Antibody Fv variants against a Geothrix cytochrome c

The starting design is an antibody Fv that sits on a largely helical patch of cytochrome c from Geothrix, mostly through its heavy chain. All structures and binding effects described here come from computer prediction, and none has been measured at the bench.

Target sequence: MLRIGNAAVLPCLGSIQRALSRLLLPGWVLLAALSAPAQVAEARARTIPELKAFFQQNCTRCHGLDGSAKGPDGRRLGGLDFTKAAHEFRTLSGPASEREIRTMIRTIRKGILFGYSMPAWKDQLSQEDATLMVREILLKAETGRTIEP

Starting design: VH: EVQLQESGPSLVKPSQTLSLTCSVTGDSVFNGKWSWIRKFPGNKLEYMGYIFSLGTTDYHPSLKSRISITRDTSKNQYYLQLNSVTTEDTATYYCARGLLDYWGQGTSVTVSS VL: DIVLTQSPATLSVTPGDSVSLSCRASQSVSKDLHWYQQKSHESPRLLIKYASTLESGIPSRFSGSGSGTDFTLSINSVETEDFGMYFCQQSNSWPRTFGGGTKLEIK

In silico complex, binder last:
Amino acid sequence: MLRIGNAAVLPCLGSIQRALSRLLLPGWVLLAALSAPAQVAEARARTIPELKAFFQQNCTRCHGLDGSAKGPDGRRLGGLDFTKAAHEFRTLSGPASEREIRTMIRTIRKGILFGYSMPAWKDQLSQEDATLMVREILLKAETGRTIEP
Amino acid sequence: EVQLQESGPSLVKPSQTLSLTCSVTGDSVFNGKWSWIRKFPGNKLEYMGYIFSLGTTDYHPSLKSRISITRDTSKNQYYLQLNSVTTEDTATYYCARGLLDYWGQGTSVTVSS
Amino acid sequence: DIVLTQSPATLSVTPGDSVSLSCRASQSVSKDLHWYQQKSHESPRLLIKYASTLESGIPSRFSGSGSGTDFTLSINSVETEDFGMYFCQQSNSWPRTFGGGTKLEIK
């Protein structure tokens, strides 16, 4: 059970899913190299509904359906609780809030512990996408409100 | 139930570093805002600073050059380090959560030769 | 820094009296003003948040009012457990600051 070494830096199931995905898709790696750059290179920001769908598909295993980092049984998952962060974030000074936002964007794009604790998403989320995810979705999370398109 | 408890030395000599620990149960120090406040003799309260979810800190301007707030999420603890203390740092030190809705019991620290 | 001035410094009353404690800010703090009680040998306890919102578990004899620079904590029919120190605190601006306190004591 991958939750045993779970202190504050739990292995997120997303980290394991990324690792397994890379191990199980040798031909996909070659195809991704040939075609994936076009999607990552697109300058267009995704829409808010598209980013919410991304969250549903990729983030809920560690952050929960509503961003509360709680599973269906109420058990603490390994990710940051965005509902608590959003509520208390409003009490930061302007400079402190901007530092936190920059760190949040960087964490989403570059991951933690080489993707073990939090996967890197830079190949799928541009700087602009991650900024919208943070400002319009994660920092607006509320307990009991499923993040959905 | 959220509980916070301060621990550390009760006596520190001038010019030394004051190091305090806040142990938290019922909530994770990984999430939210975790603060240090002190109360001087004469009942004056000072908000010293905090550490927030992704490690962002903010410190009282008068302390900024000598204060550090850190945490260890595996132990569910966060820490105050105050360098180069003087007798003016004699106070009761409190840790407190978020919107200051939960406080520790406080720990009295005297800075004296 | 925003200075919070509390008055009176000491308020001597008999149980059953109704009282008002004042907190005045040196500049507007909107409604970002909170009230705490601290009894001897205890930690501060949040009573009122955002000027007028009663914290869960606090008796309804406590109420708060005000906005901008002038704020009041009211206690309707003071009980013996209410004696102690009362502090206001602003969260509008950094650094956060506390008032000097009002001591509520038995007459």

HC and LC mark residues of the heavy and light chains, numbered sequentially along each chain, and residues with no prefix belong to the target.

CDR-H2 forms the center of the interface. HC F52 lies against A85, E88, F89, L92 and E100, with HC Y50 beside it on L92. HC S53 touches L80, HC L54 rests on L80, E100, T103 and M104, and HC T56 lies along A96, R99 and E100. In CDR-H1, HC D27 forms a salt bridge with K84, HC N31 hydrogen bonds to the D81 backbone, and HC K33 bonds to E88 and T91. CDR-H3 places HC R97 near the like charge of K84, while CDR-L3 reaches T91 and S93. Each variant is built on and compared with the reference, the best design so far, which is initially this one.

HC Y50W+F52I is expected to be a much weaker binder. It yields no reliable binding pose, so there are no new contacts to inspect. In the reference both rings meet L92, and HC F52 also covers much of the neighboring helix surface. Isoleucine may fill that space poorly, or tryptophan may crowd it, but the pair does not separate these possibilities.

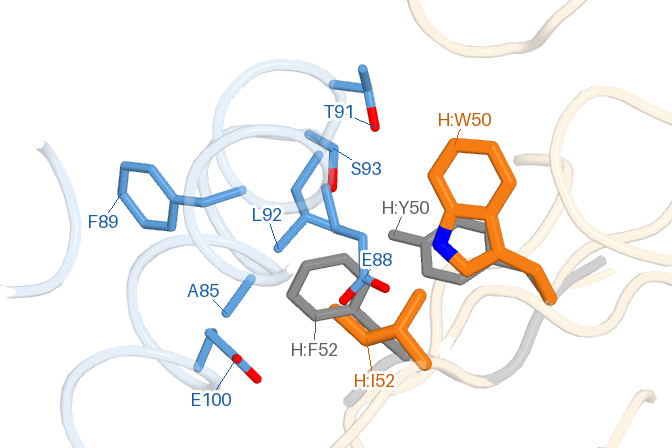
HC Y50W+F52I near A85, E88, F89, L92 and E100, with old side chains in gray, new ones in orange and target residues in blue. In every panel, a dashed line is a polar contact in that particular model; some don't hold up in repeat predictions, and the text doesn't count them.

With HC D101E + LC R96Y, a weaker binder is expected. The tyrosine keeps the arginine's hydrogen bond to the T91 backbone and adds one to the S93 backbone. However, the longer acid at HC 101 comes close to E88, where the aspartate had no lasting contact. HC R97 gains a salt bridge with E88 and HC N31 loses its backbone bond to K84. Repulsion between the glutamates may outweigh the new bonds.

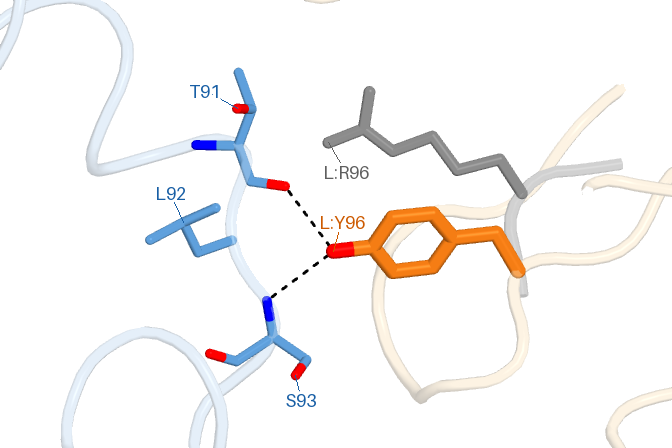
LC R96Y with target residues T91, L92 and S93.

HC G32H+L54P is expected to make a far weaker binder, and the model cannot place it with confidence. HC L54 contributes both side-chain packing and a backbone hydrogen bond to E100, and proline, with its short ring and missing amide hydrogen, could disturb both. Histidine also adds bulk where glycine only grazes K84 and E88. Either swap could be responsible.

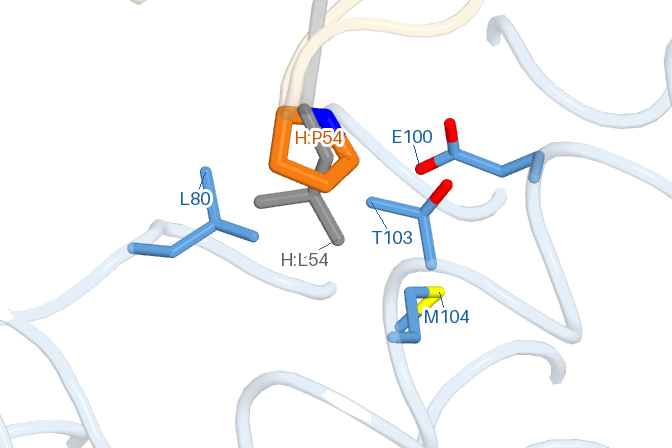
HC L54P with L80, E100, T103 and M104.

The single swap HC S53K is also expected to give a much weaker binder. The serine sits against L80, and with lysine no dependable pose emerges. Although E88 and E100 are nearby, the site probably has too little room for a long, charged side chain.

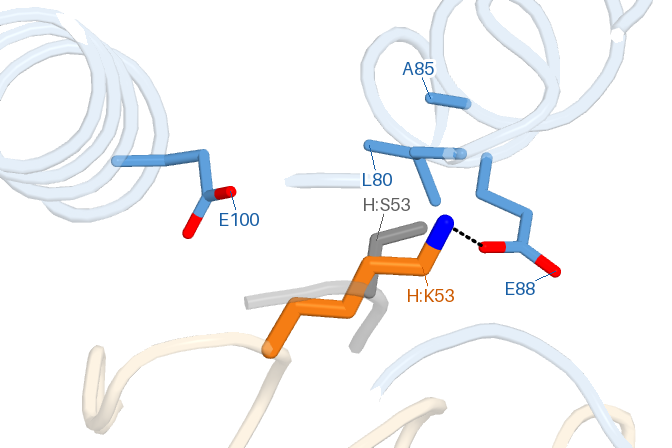
HC S53K with L80, A85, E88 and E100.

A far weaker binder is the expectation for HC L54Y+G55S, whose position on the target is left uncertain. Tyrosine may be too large for the space that leucine occupies by T103 and M104. HC G55 hardly meets E100, but glycine can adopt turn conformations that serine finds costly, so the loop's shape could also be at stake.

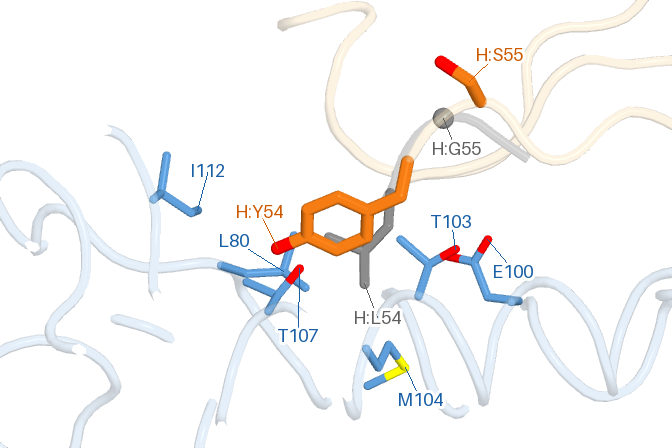
HC L54Y+G55S with L80, E100, T103, M104 and T107.

HC N31R+G32W is expected to be a much weaker binder, again without a trustworthy pose. The asparagine fits against L80 and K84 while bonding to the D81 backbone. Arginine would bring positive charge toward K84, and tryptophan puts the largest side chain where there was none, so repulsion and crowding are both plausible.

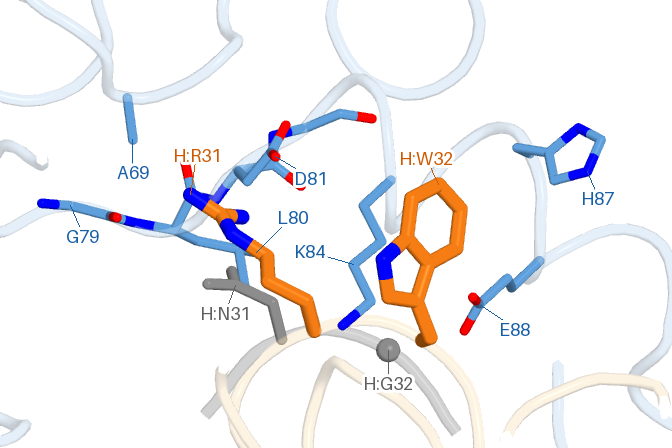
HC N31R+G32W laid onto the reference pose, with L80, D81, K84, H87 and E88.

For HC N31L+F52D, the expectation is a far weaker binder, and no settled complex is predicted. Leucine cannot make the side-chain hydrogen bond to D81. Aspartate removes the central ring and would put an acid near E88 and E100. Both swaps look unfavorable chemically, though their shares are unknown.

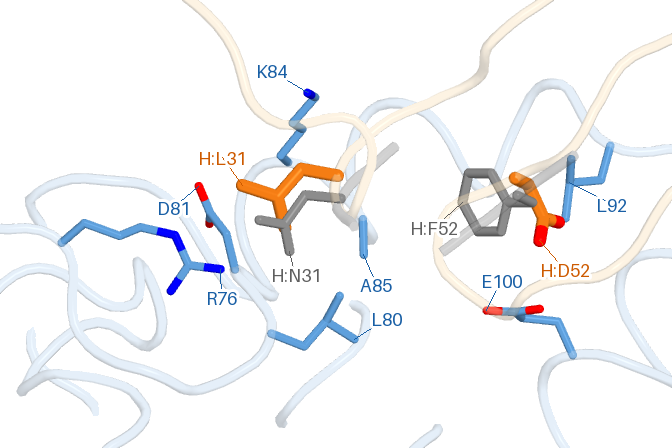
HC N31L+F52D laid onto the reference pose, with L80, D81, K84, A85, L92 and E100.

On its own, HC G32N is expected to be a much weaker binder. Glycine makes only glancing contact with K84 and E88, yet replacing it is enough to leave the pose unresolved. This position probably needs glycine's small size or backbone freedom, which could also account for the histidine and tryptophan results.

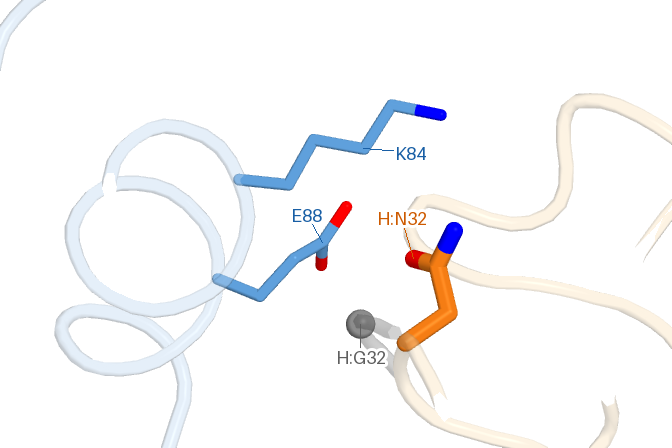
HC G32N with K84 and E88.

HC R97H + LC S91T is expected to be a stronger binder. Where arginine held a positive charge near K84, the shorter and mostly neutral histidine lies against that lysine and hydrogen bonds to it. HC N31 gives up its own contacts with K84, and LC 91 has no consistent target contact before or after. Relief of the repulsion is the likeliest explanation, although the histidine is not tested alone. This variant becomes the reference.

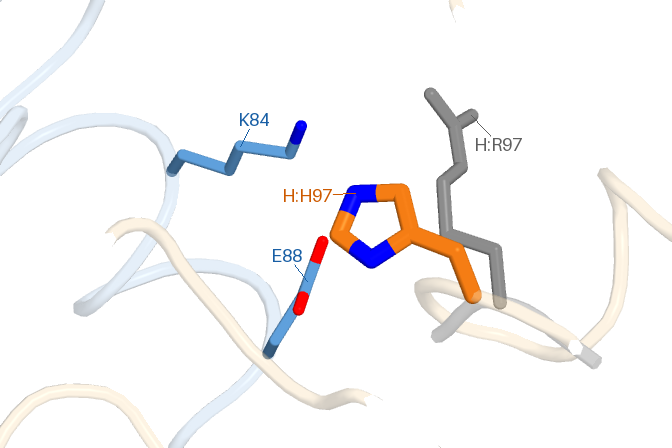
HC R97H with K84 and E88.

From there, HC H97R+D101E is expected to give a weaker binder. The restored arginine loses the histidine's bond to K84 and again faces its charge, while HC E101 again approaches E88. A salt bridge from the arginine to E88 apparently does not compensate. The result fits a preference for histidine, but the glutamate may share the blame.

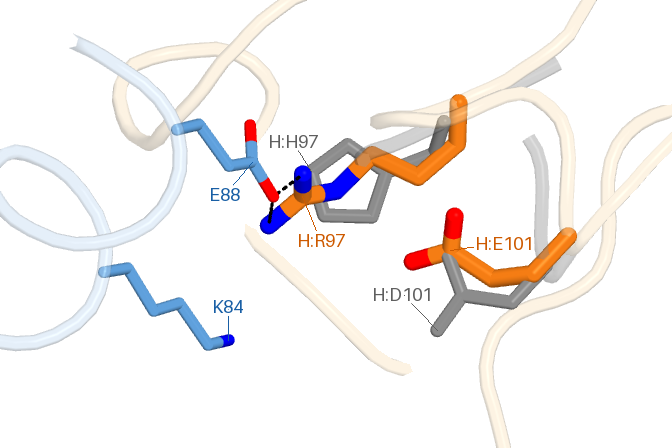
HC H97R+D101E with K84 and E88.

A stronger binder is expected from HC N31Q + LC R96L. The longer glutamine keeps the hydrogen bond to the D81 backbone, adds one to the G79 backbone, and extends its packing to L80 and K84. Leucine gives up the arginine's bond to the T91 backbone and only brushes that residue. Elsewhere, HC D27 loses its salt bridge with K84, and HC D58 loses one with R99 while settling against A96. The glutamine's reach may drive the gain, but the leucine could contribute too. Both swaps carry forward into the new reference.

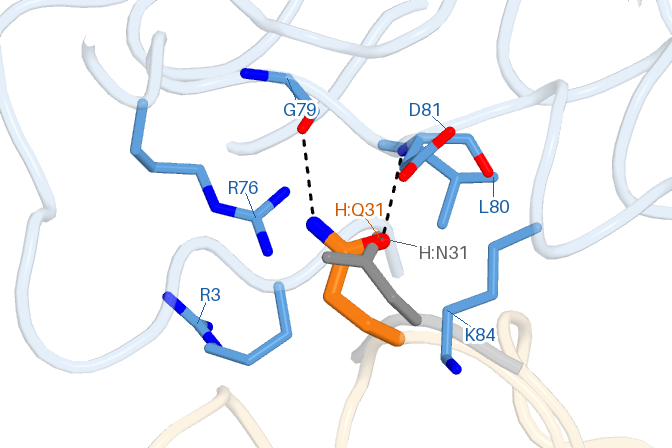
HC N31Q with G79, L80, D81 and K84.

HC D27R+F30Y is expected to be a weaker binder. In the current reference HC D27 pairs with R76, whereas arginine loses that salt bridge and lies against the positive K84. HC 30 makes only marginal contact with L80 with either ring, so the charge reversal is the more likely cause.

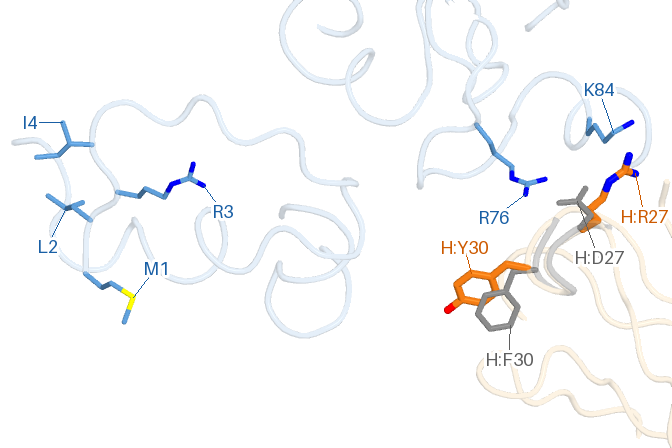
HC D27R+F30Y with R3, R76 and K84.

HC T56F, too, is expected to yield a weaker binder. Threonine fits along A96, R99 and E100 and hydrogen bonds to E100, while phenylalanine keeps only the packing on E100. The Fv shifts on the target: HC D27 trades R76 for K84, HC Q31 loses its bond to G79 and gains one to E88, and HC K33 loses its backbone bond to E88. A small polar side chain appears to help hold the pose.

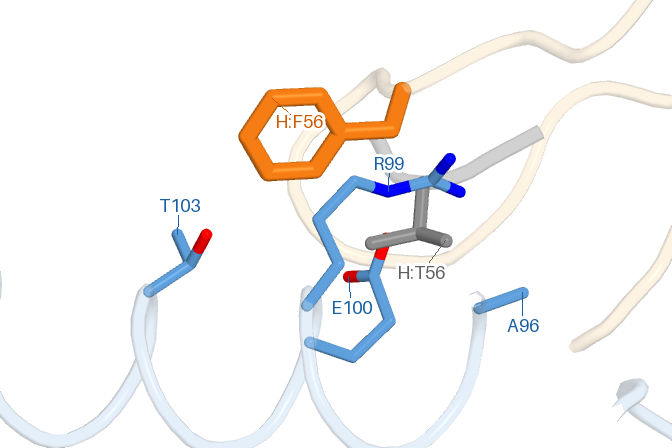
HC T56F with A96, R99, E100 and T103.

With HC S53A, the Fv is expected to be a stronger binder. Alanine touches L80 just as serine does, so the contacts alone do not explain the gain. The serine has no hydrogen bond to the target, and removing its hydroxyl may lower the cost of burial beside a leucine. That reading also fits the poor result with lysine. This variant takes over as the reference.

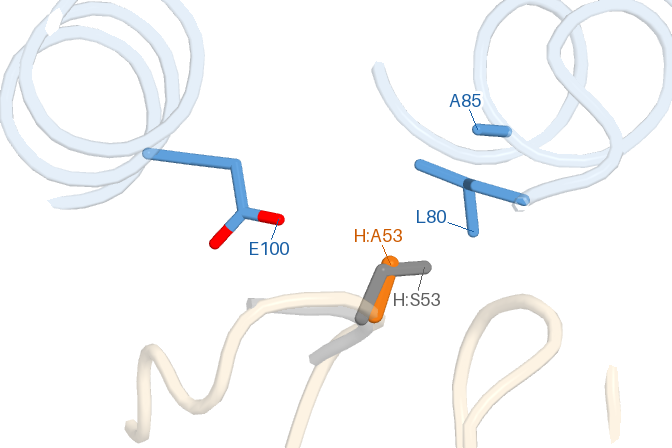
HC S53A with L80, A85 and E100.

HC T57E is expected to be about as strong a binder as the reference, and it is not kept. Both residues hydrogen bond to R99 through their own backbone, which probably explains why the side chain matters little.

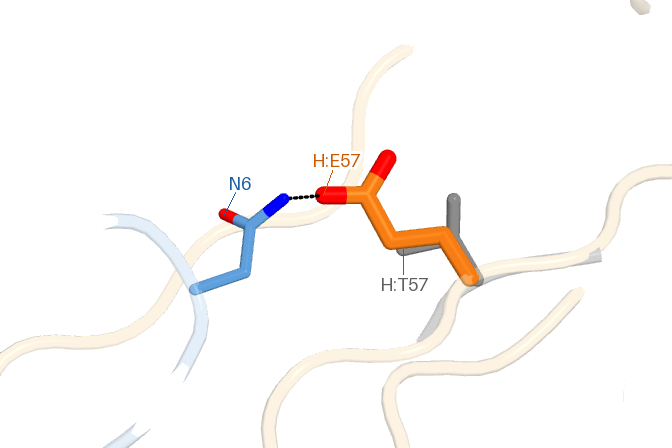
HC T57E with target residue N6.

The best design overall carries HC N31Q+S53A+R97H and LC S91T+R96L. It is expected to be a much stronger binder than the start, and its interface is predicted with confidence.

Final design: VH: EVQLQESGPSLVKPSQTLSLTCSVTGDSVFQGKWSWIRKFPGNKLEYMGYIFALGTTDYHPSLKSRISITRDTSKNQYYLQLNSVTTEDTATYYCAHGLLDYWGQGTSVTVSS VL: DIVLTQSPATLSVTPGDSVSLSCRASQSVSKDLHWYQQKSHESPRLLIKYASTLESGIPSRFSGSGSGTDFTLSINSVETEDFGMYFCQQTNSWPLTFGGGTKLEIK

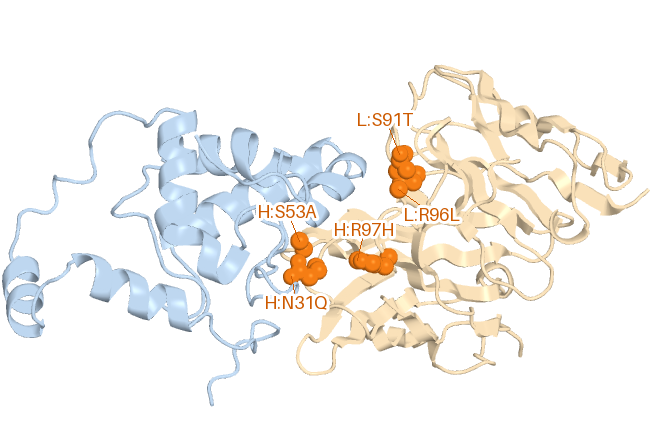
The whole final complex, with the target in pale blue, the Fv in pale orange and the side chains that differ from the start as orange spheres.

For this target, the predictions favor a closely fitted CDR-H2: an aromatic HC F52 over A85, F89 and L92 with HC Y50 alongside, a small nonpolar HC A53 against L80, an aliphatic HC L54 on T103 and M104, and a small hydroxyl-bearing HC T56 at E100. Support for keeping HC Y50, F52 and L54 comes from their contacts and from paired swaps only. HC 57 binds through its backbone and tolerates glutamate.

Around that core, the predictions favor an acid at HC 27 for R76 or K84, glutamine at HC 31 to reach the G79 and D81 backbone, and histidine at HC 97 to bond with K84, each inferred from paired swaps. HC G32 is best left as glycine. The main things to avoid are added bulk at HC 32, 53 and 56, new positive charge facing K84, and an acid that reaches toward E88.